The target was a bacterial DUF4242 domain-containing protein.

Target sequence: MAKPIYKVWFMNYKDPWYKLTTEEQNKLQKQVEESEKQVGGEYVMVCMSATEEWLAWGVVKYPDFESAQKHAENLFRMNWFDYVESKTYLGTEMPQA

Starting minibinder sequence: SRARRAAAAAKVRAFFGRNRDEVELMRQAAARRLRTRTPEQIYNELRQVFKWWGLDDPDELRAALRLFIEELRRPGPERFRDLIAFLERVLRQ

Predicted complex (target, then binder):
């Protein structure tokens, strides 16, 4: 059985995001959420940042690396990163003896 | 309706009461982010944060904004003057 892949993400909205209508913003957010659900991604946590650089950060758990890759491909197809600045880190939990 | 609005207000008041540390962290985040963001941009971010908290209904959003304005008014408020004015304007519409 494959080990889970964890994604740590940090985000801010870019200027184009603020020019969208509420309806357009909700549509994009729904597409992201549908993609996470479709690939089996599970939100482990979403945290408000206490810094001026990032609005939020969080962790998503994926069943395998292919699932995480598919979600990333979906984000690129929807031009998500035209609206959201992000840093992401992928990894596994450290194995225990 | 009037009953729906009252239920939303009660839900949000209880939520703020149970989560005072989170509300204070949000107030502090707003102060820091106002250094590089306009009041309108902060309002947009607040809507998303309230949505992440599960306050997604329009009546809940309005109630959350009213209570958050009260938090912004606590001592030390000069940095929030323009934000408060913007949020009050949103609530009047």

All structures and binding effects described here were computed with a model rather than measured.

Step 1 tried L25→F in the binder's second helix, where leucine rested against target M48. Predicted affinity was essentially unchanged, so leucine stayed. The ring also reached target S49 and A50, but the wider contact brought no clear benefit.

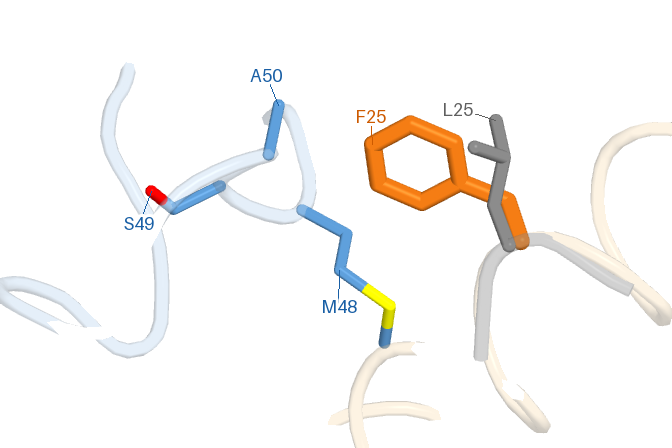
L25→F beside target M48, S49 and A50, with the old side chain gray, the new one orange and target residues blue. Each close-up shows one of several predicted models, with close polar atoms joined by dashes; the discussion ignores those that don't recur across predictions.

Step 2 combined A29→H + R33→Y + N44→F. Binder A29 grazed target S49; R33 hydrogen-bonded to target N12 and the backbone of E52 and W54; N44, in helix 3, hydrogen-bonded to target W17 and Q25. The modelled interface deteriorated sharply, and the set was dropped. No reliable binding geometry emerged, possibly because bulky rings displaced polar contacts.

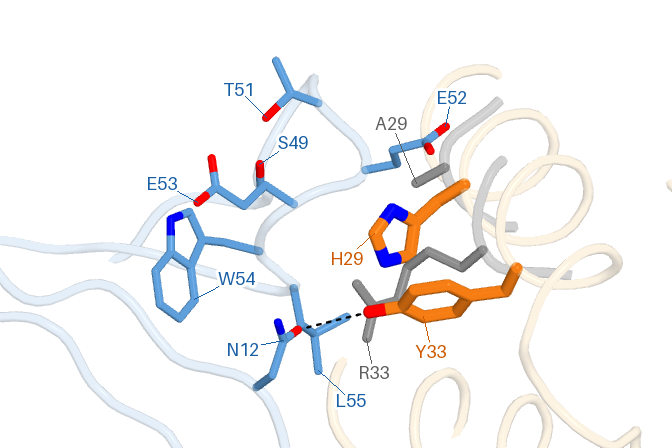
R33→Y and A29→H near target N12, S49 and T51 through L55.

Step 3 made T36→V at a helix 2 position with no persistent target contact. This was predicted to stabilize the complex and became the best design so far. Valine only brushed target E52, but its neighbors rearranged: binder R37 gained a hydrogen bond to the target's E53 backbone, and R33 traded bonds to target N12 and E52 for one to the S49 backbone. Replacing a hydroxyl with a methyl may have seated the helix differently.

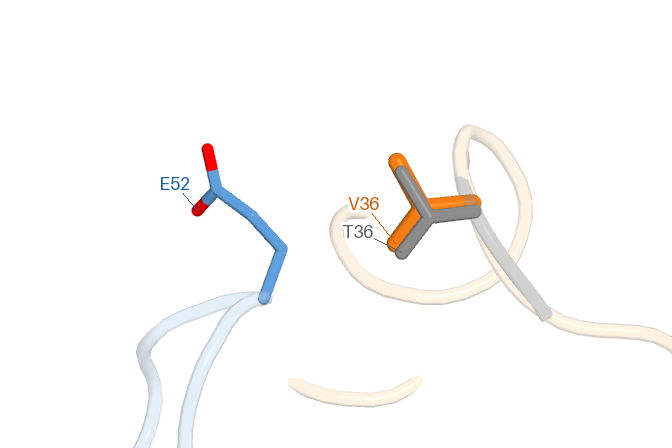
T36→V beside target E52, with the old binder laid onto the new pose.

In step 4 came R33→V + R37→L + Q48→E. Both arginines hydrogen-bonded to the backbone of the target's S49–W54 loop, while binder Q48, in helix 3, bonded to target W17 and lay against Y13 and L55. Predicted affinity was far lower, and the mutations were discarded. The model could not place the binder with confidence, plausibly because valine and leucine side chains cannot donate hydrogen bonds.

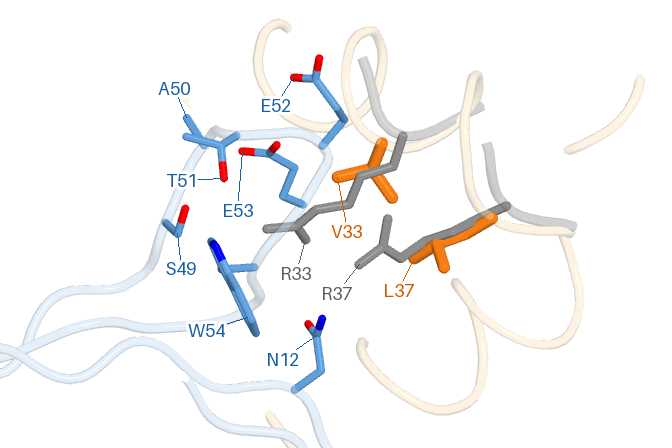
R33→V and R37→L, laid onto the earlier pose, near target N12 and S49 through W54.

Step 5 introduced E22→T + R33→Q + W53→I. Binder E22 and W53 both leaned on target M48, and R33 held the target loop. The modelled interface deteriorated, so none was kept. Threonine scarcely reached M48, glutamine only skimmed target T51 and E52, and isoleucine made no lasting contact, suggesting that the shorter side chains lacked reach.

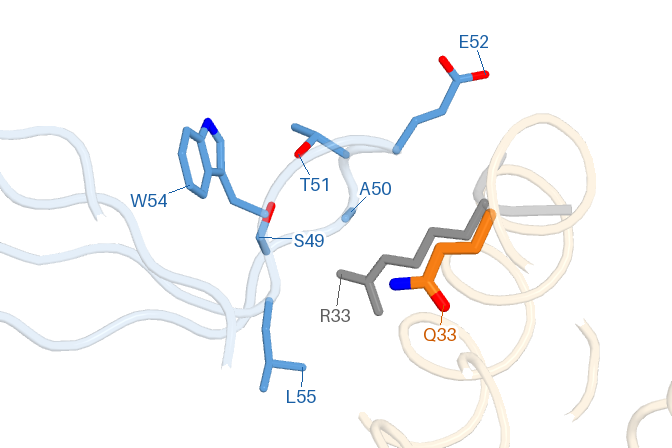
R33→Q near target S49 through E52, W54 and L55.

Step 6 tested R33→G + N44→Y + V49→A. Besides R33's loop bonds, this involved binder N44's packing on target Y18 and V49's light contact with target M48 and L55. The combination was predicted to destabilize the complex severely and was set aside. Its placement was uncertain; glycine removes the bonding side chain and also tends to weaken helices.

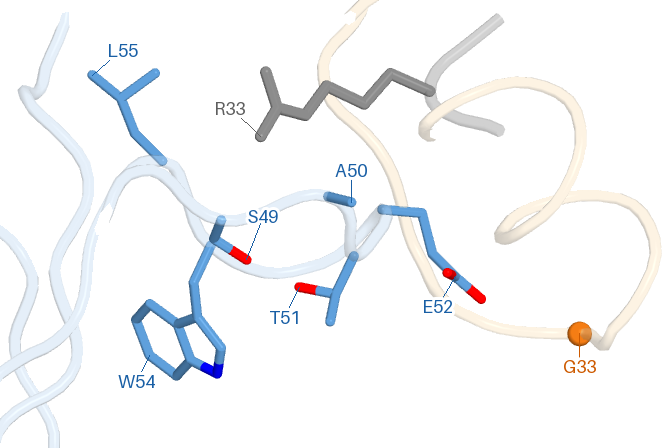
R33→G, laid onto the earlier pose, near target S49 through E52, W54 and L55.

Step 7 changed R32→H, where the helix 2 arginine lightly touched target A50 and E52. The modelled interface held about level, and arginine remained. Histidine settled against E52, suggesting that this position did not depend on a full positive charge.

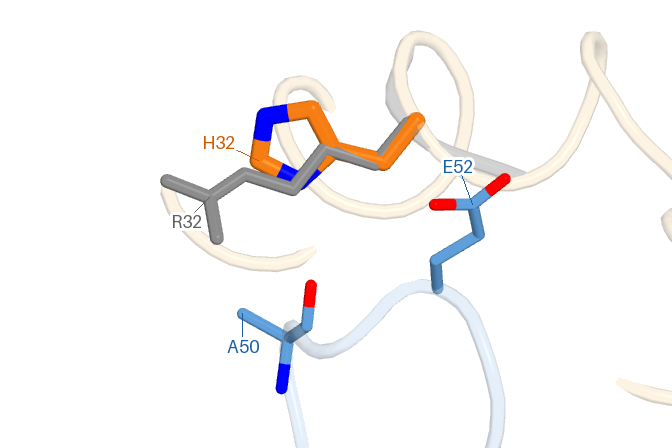
R32→H beside target A50 and E52.

Step 8 joined R33→L + E45→I + Q48→N. Binder R33 bonded to the target loop, E45 in helix 3 rested on target L55, and Q48 bonded to target W17. Predicted affinity fell steeply, ruling out the set. No dependable pose remained to inspect, though losing R33's hydrogen bonds was again a possible cause.

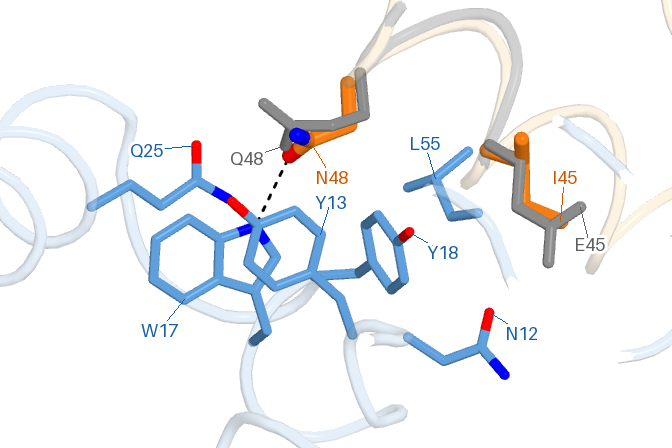
Q48→N and E45→I near target N12, Y13, W17, Y18, Q25 and L55.

For step 9, the mutations were R37→K + N44→M + Q48→N. The binder's loop residue R37 bonded to target N12 and the E52 and E53 backbone, N44 met target Y18, and Q48 met target Y13, W17 and L55. The modelled interface deteriorated, and the earlier design stood. Methionine kept Y18 and asparagine lost only L55, while lysine lost R37's hydrogen bonds, perhaps because one amine cannot span several acceptors as arginine can.

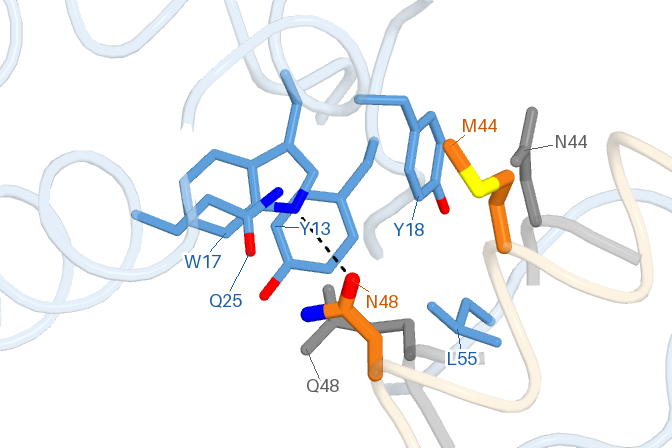
Q48→N and N44→M near target Y13, W17, Y18, Q25 and L55.

Step 10 applied V36→H + E45→T + Q48→W to residues that touched target E52, L55 and the Y13/W17 patch, respectively. Predicted affinity was much lower, so these were abandoned. The model found no convincing arrangement. Tryptophan may have crowded the patch, but its effect could not be separated from the others.

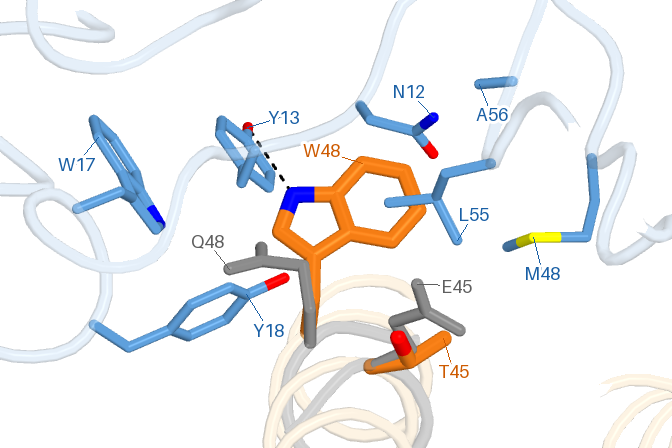
Q48→W and E45→T near target N12, Y13, W17, Y18, M48, L55 and A56.

Step 11 made R33→E alone, replacing the arginine bonded to the backbone of target S49, T51 and W54. This was predicted to destabilize the complex greatly, and arginine was retained. The binder no longer docked reliably. Glutamate cannot donate hydrogen bonds to backbone carbonyls, and target E52 and E53 probably repelled it.

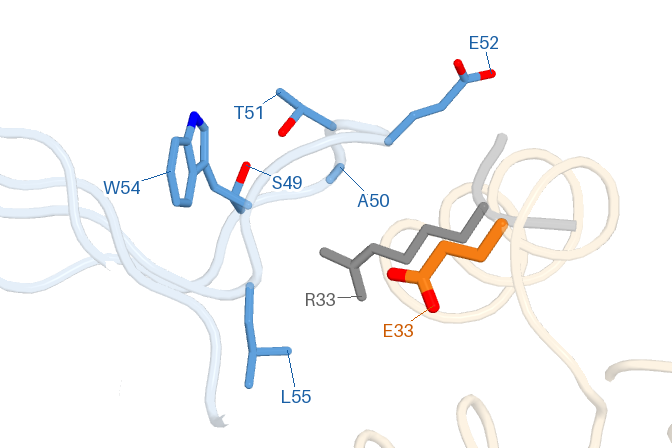
R33→E near target S49 through E52, W54 and L55.

Step 12 brought V36→T + R37→K + T38→S. Binder V36 brushed target E52, R37 bonded to target N12 and the loop, and T38 had no regular contact. Predicted affinity was lower, and the set was rejected. The binder shifted, lysine merely grazed target Y18, and R33 regained its starting bonds to target N12 and E52. Undoing step 3 and losing R37's bonds could both have contributed.

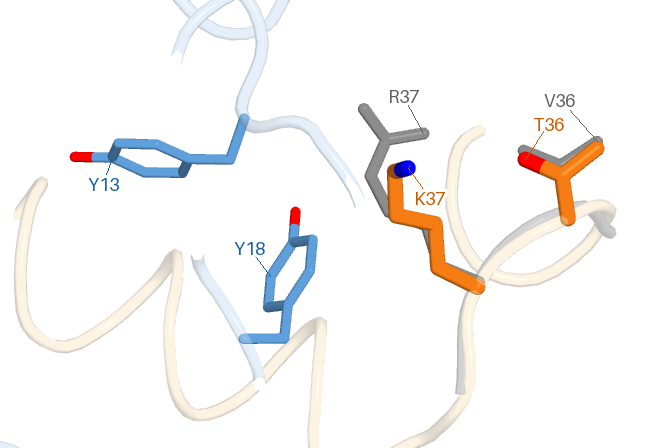
R37→K and V36→T near target Y13 and Y18, with the old binder laid onto the new pose.

Step 13 returned to L25→F, now with V36 present and the leucine resting on target A50. The modelled interface improved, making this the best design so far. Phenylalanine covered target M48, S49 and A50, while binder R33 recovered bonds to target N12 and E52. The ring's contacts matched step 1, so its value apparently depended on the arrangement that came with V36.

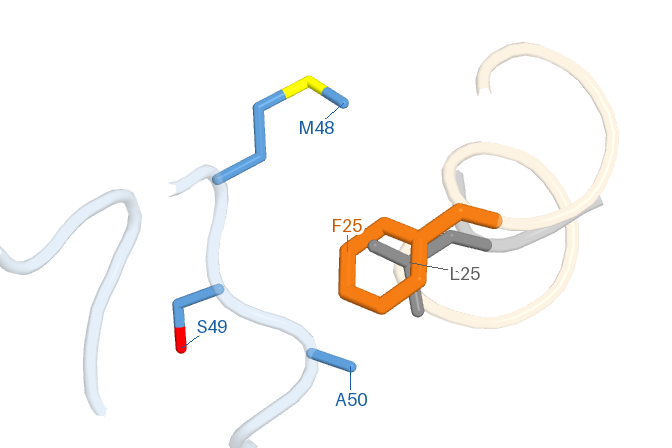
L25→F beside target M48, S49 and A50.

Step 14 tried M26→A + R32→V + D56→E. Binder M26 lay against target M48, R32 against target A50, and the loop residue D56 had no stable contact. Predicted affinity was higher, and all three were carried forward. Alanine still touched M48, valine fitted against target A50, T51 and E52, and glutamate just reached target T22 and N26. Smaller side chains may have let helix 2 sit closer, though no mutation was tested alone.

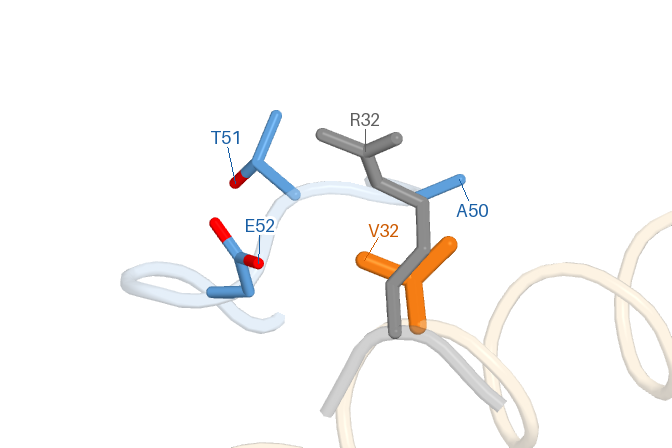
R32→V against target A50, T51 and E52.

Step 15 made V90→E in helix 5, which had no steady target contact at this position. The mutation was predicted to destabilize the complex and was not adopted. Glutamate made no contact either, so the interface offered no explanation; an effect on the binder's fold was possible.

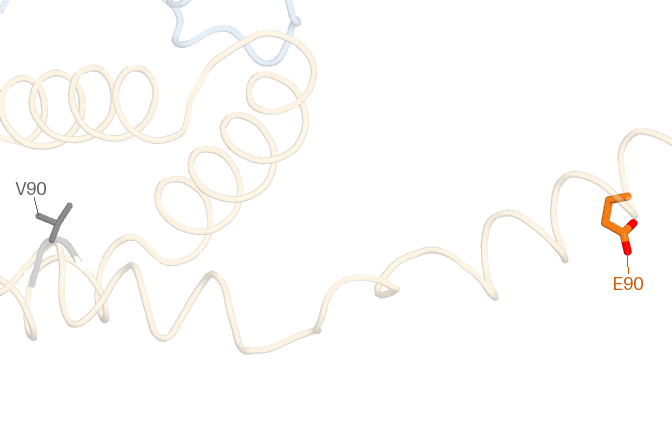
V90→E, with the old binder laid onto the new pose and no target residue close enough to draw.

Step 16 combined E24→D + A30→V + P75→A, the first two in helix 2 and the third in helix 4, none consistently touching the target. The modelled interface improved, giving a new best design so far. The replacements made no steady contacts, leaving the gain unexplained, although removing a proline might have steadied helix 4.

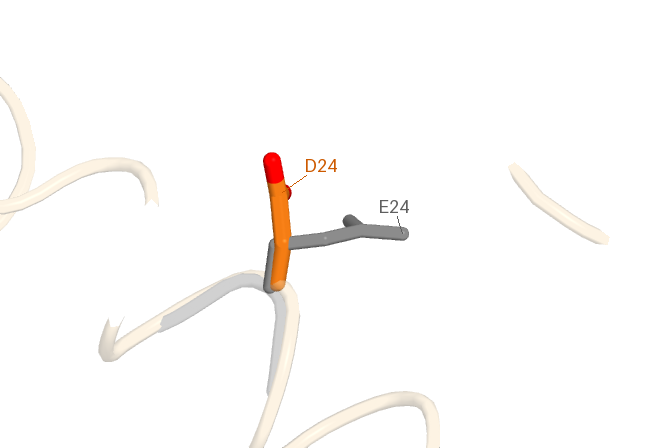
E24→D, with no target residue close enough to draw.

Step 17 tested R33→Q + N44→H + E45→I. Binder R33 bonded to target N12 and the loop backbone, N44 rested on target Y18, and E45 on target L55. Predicted affinity dropped sharply, and the set was discarded. Glutamine still bonded to the loop, histidine added a bond to target Q25, and isoleucine kept L55. However, the binder shifted, F25 left target M48 and S49, and binder Q48 lost its bond to target W17, which may have outweighed the additions.

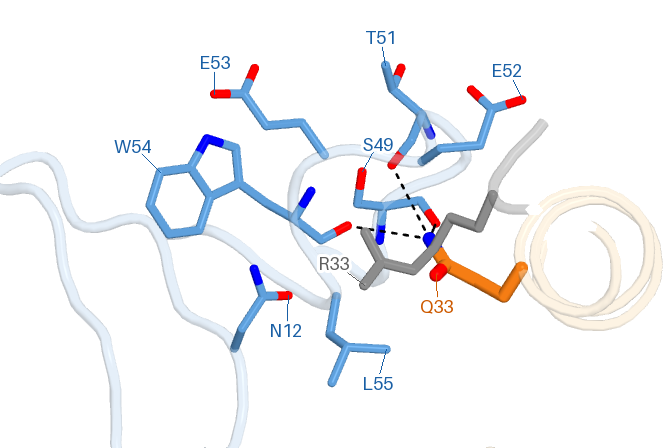
R33→Q near target N12, S49 and T51 through L55.

Step 18 changed E45→R, where glutamate lay against target L55. The modelled interface deteriorated greatly, so glutamate stayed. Arginine still met L55, but binder R33 lost its bonds to target N12 and E52, and V32 left target A50, even as R37 gained loop bonds. Another positive charge near these arginines may have disturbed their arrangement.

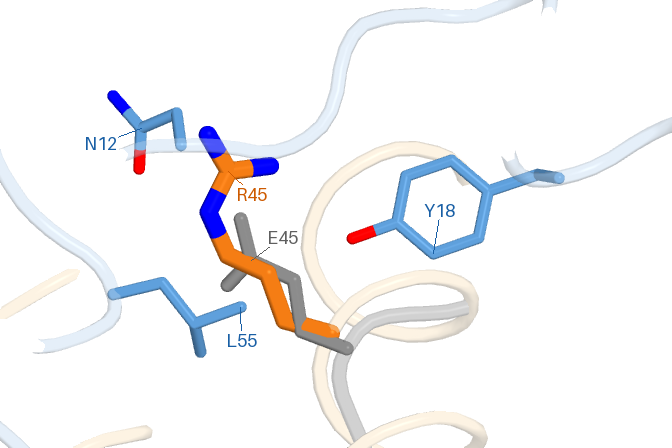
E45→R near target N12, Y18 and L55.

The best design overall came from step 16, with far higher predicted affinity than the start and a confidently modelled interface. It carried E24→D + L25→F + M26→A + A30→V + R32→V + T36→V + D56→E + P75→A.

Final sequence: SRARRAAAAAKVRAFFGRNRDEVDFARQAVAVRLRVRTPEQIYNELRQVFKWWGLEDPDELRAALRLFIEELRRAGPERFRDLIAFLERVLRQ

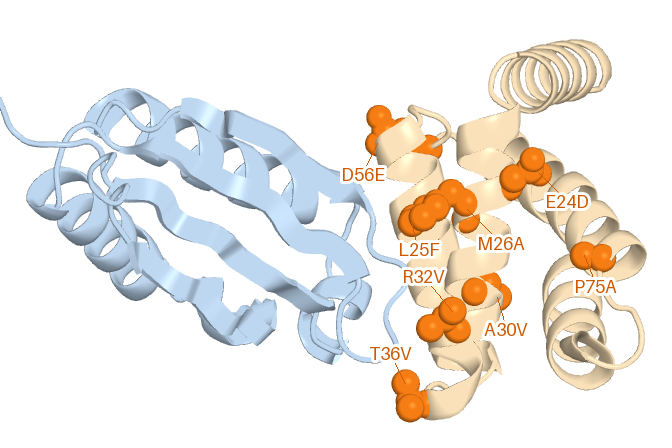
The final complex, with the target pale blue, the binder pale orange and side chains that differ from the start as orange spheres.

The predictions favor a binder that grips the target's S49–W54 loop with both hydrogen bonds and nonpolar packing. Arginine at binder position 33 supplied the bonds, to target N12 and the backbone of T51, E52 and W54, and every variant replacing it fared worse. Around it, the favored design placed an aromatic ring at 25 over target M48–A50, compact nonpolar residues at 29, 32 and 36 along the loop, and R35 in a salt bridge with target E52.

On binder helix 3, the predictions favor keeping E45 against target L55 and Q48 against target Y13 and W17, although Q48 was only changed alongside other residues. Binder N44 met target Y18, K51 hydrogen-bonded to target Q25 and N26, and the nonpolar V49, W52 and W53 covered target M48 and L55.

The clearest things to avoid in the binder are a negative charge at 33, a positive charge at 45 and, away from the interface, glutamate at 90. Lysine at 37 is also suspect, though it was never tested alone.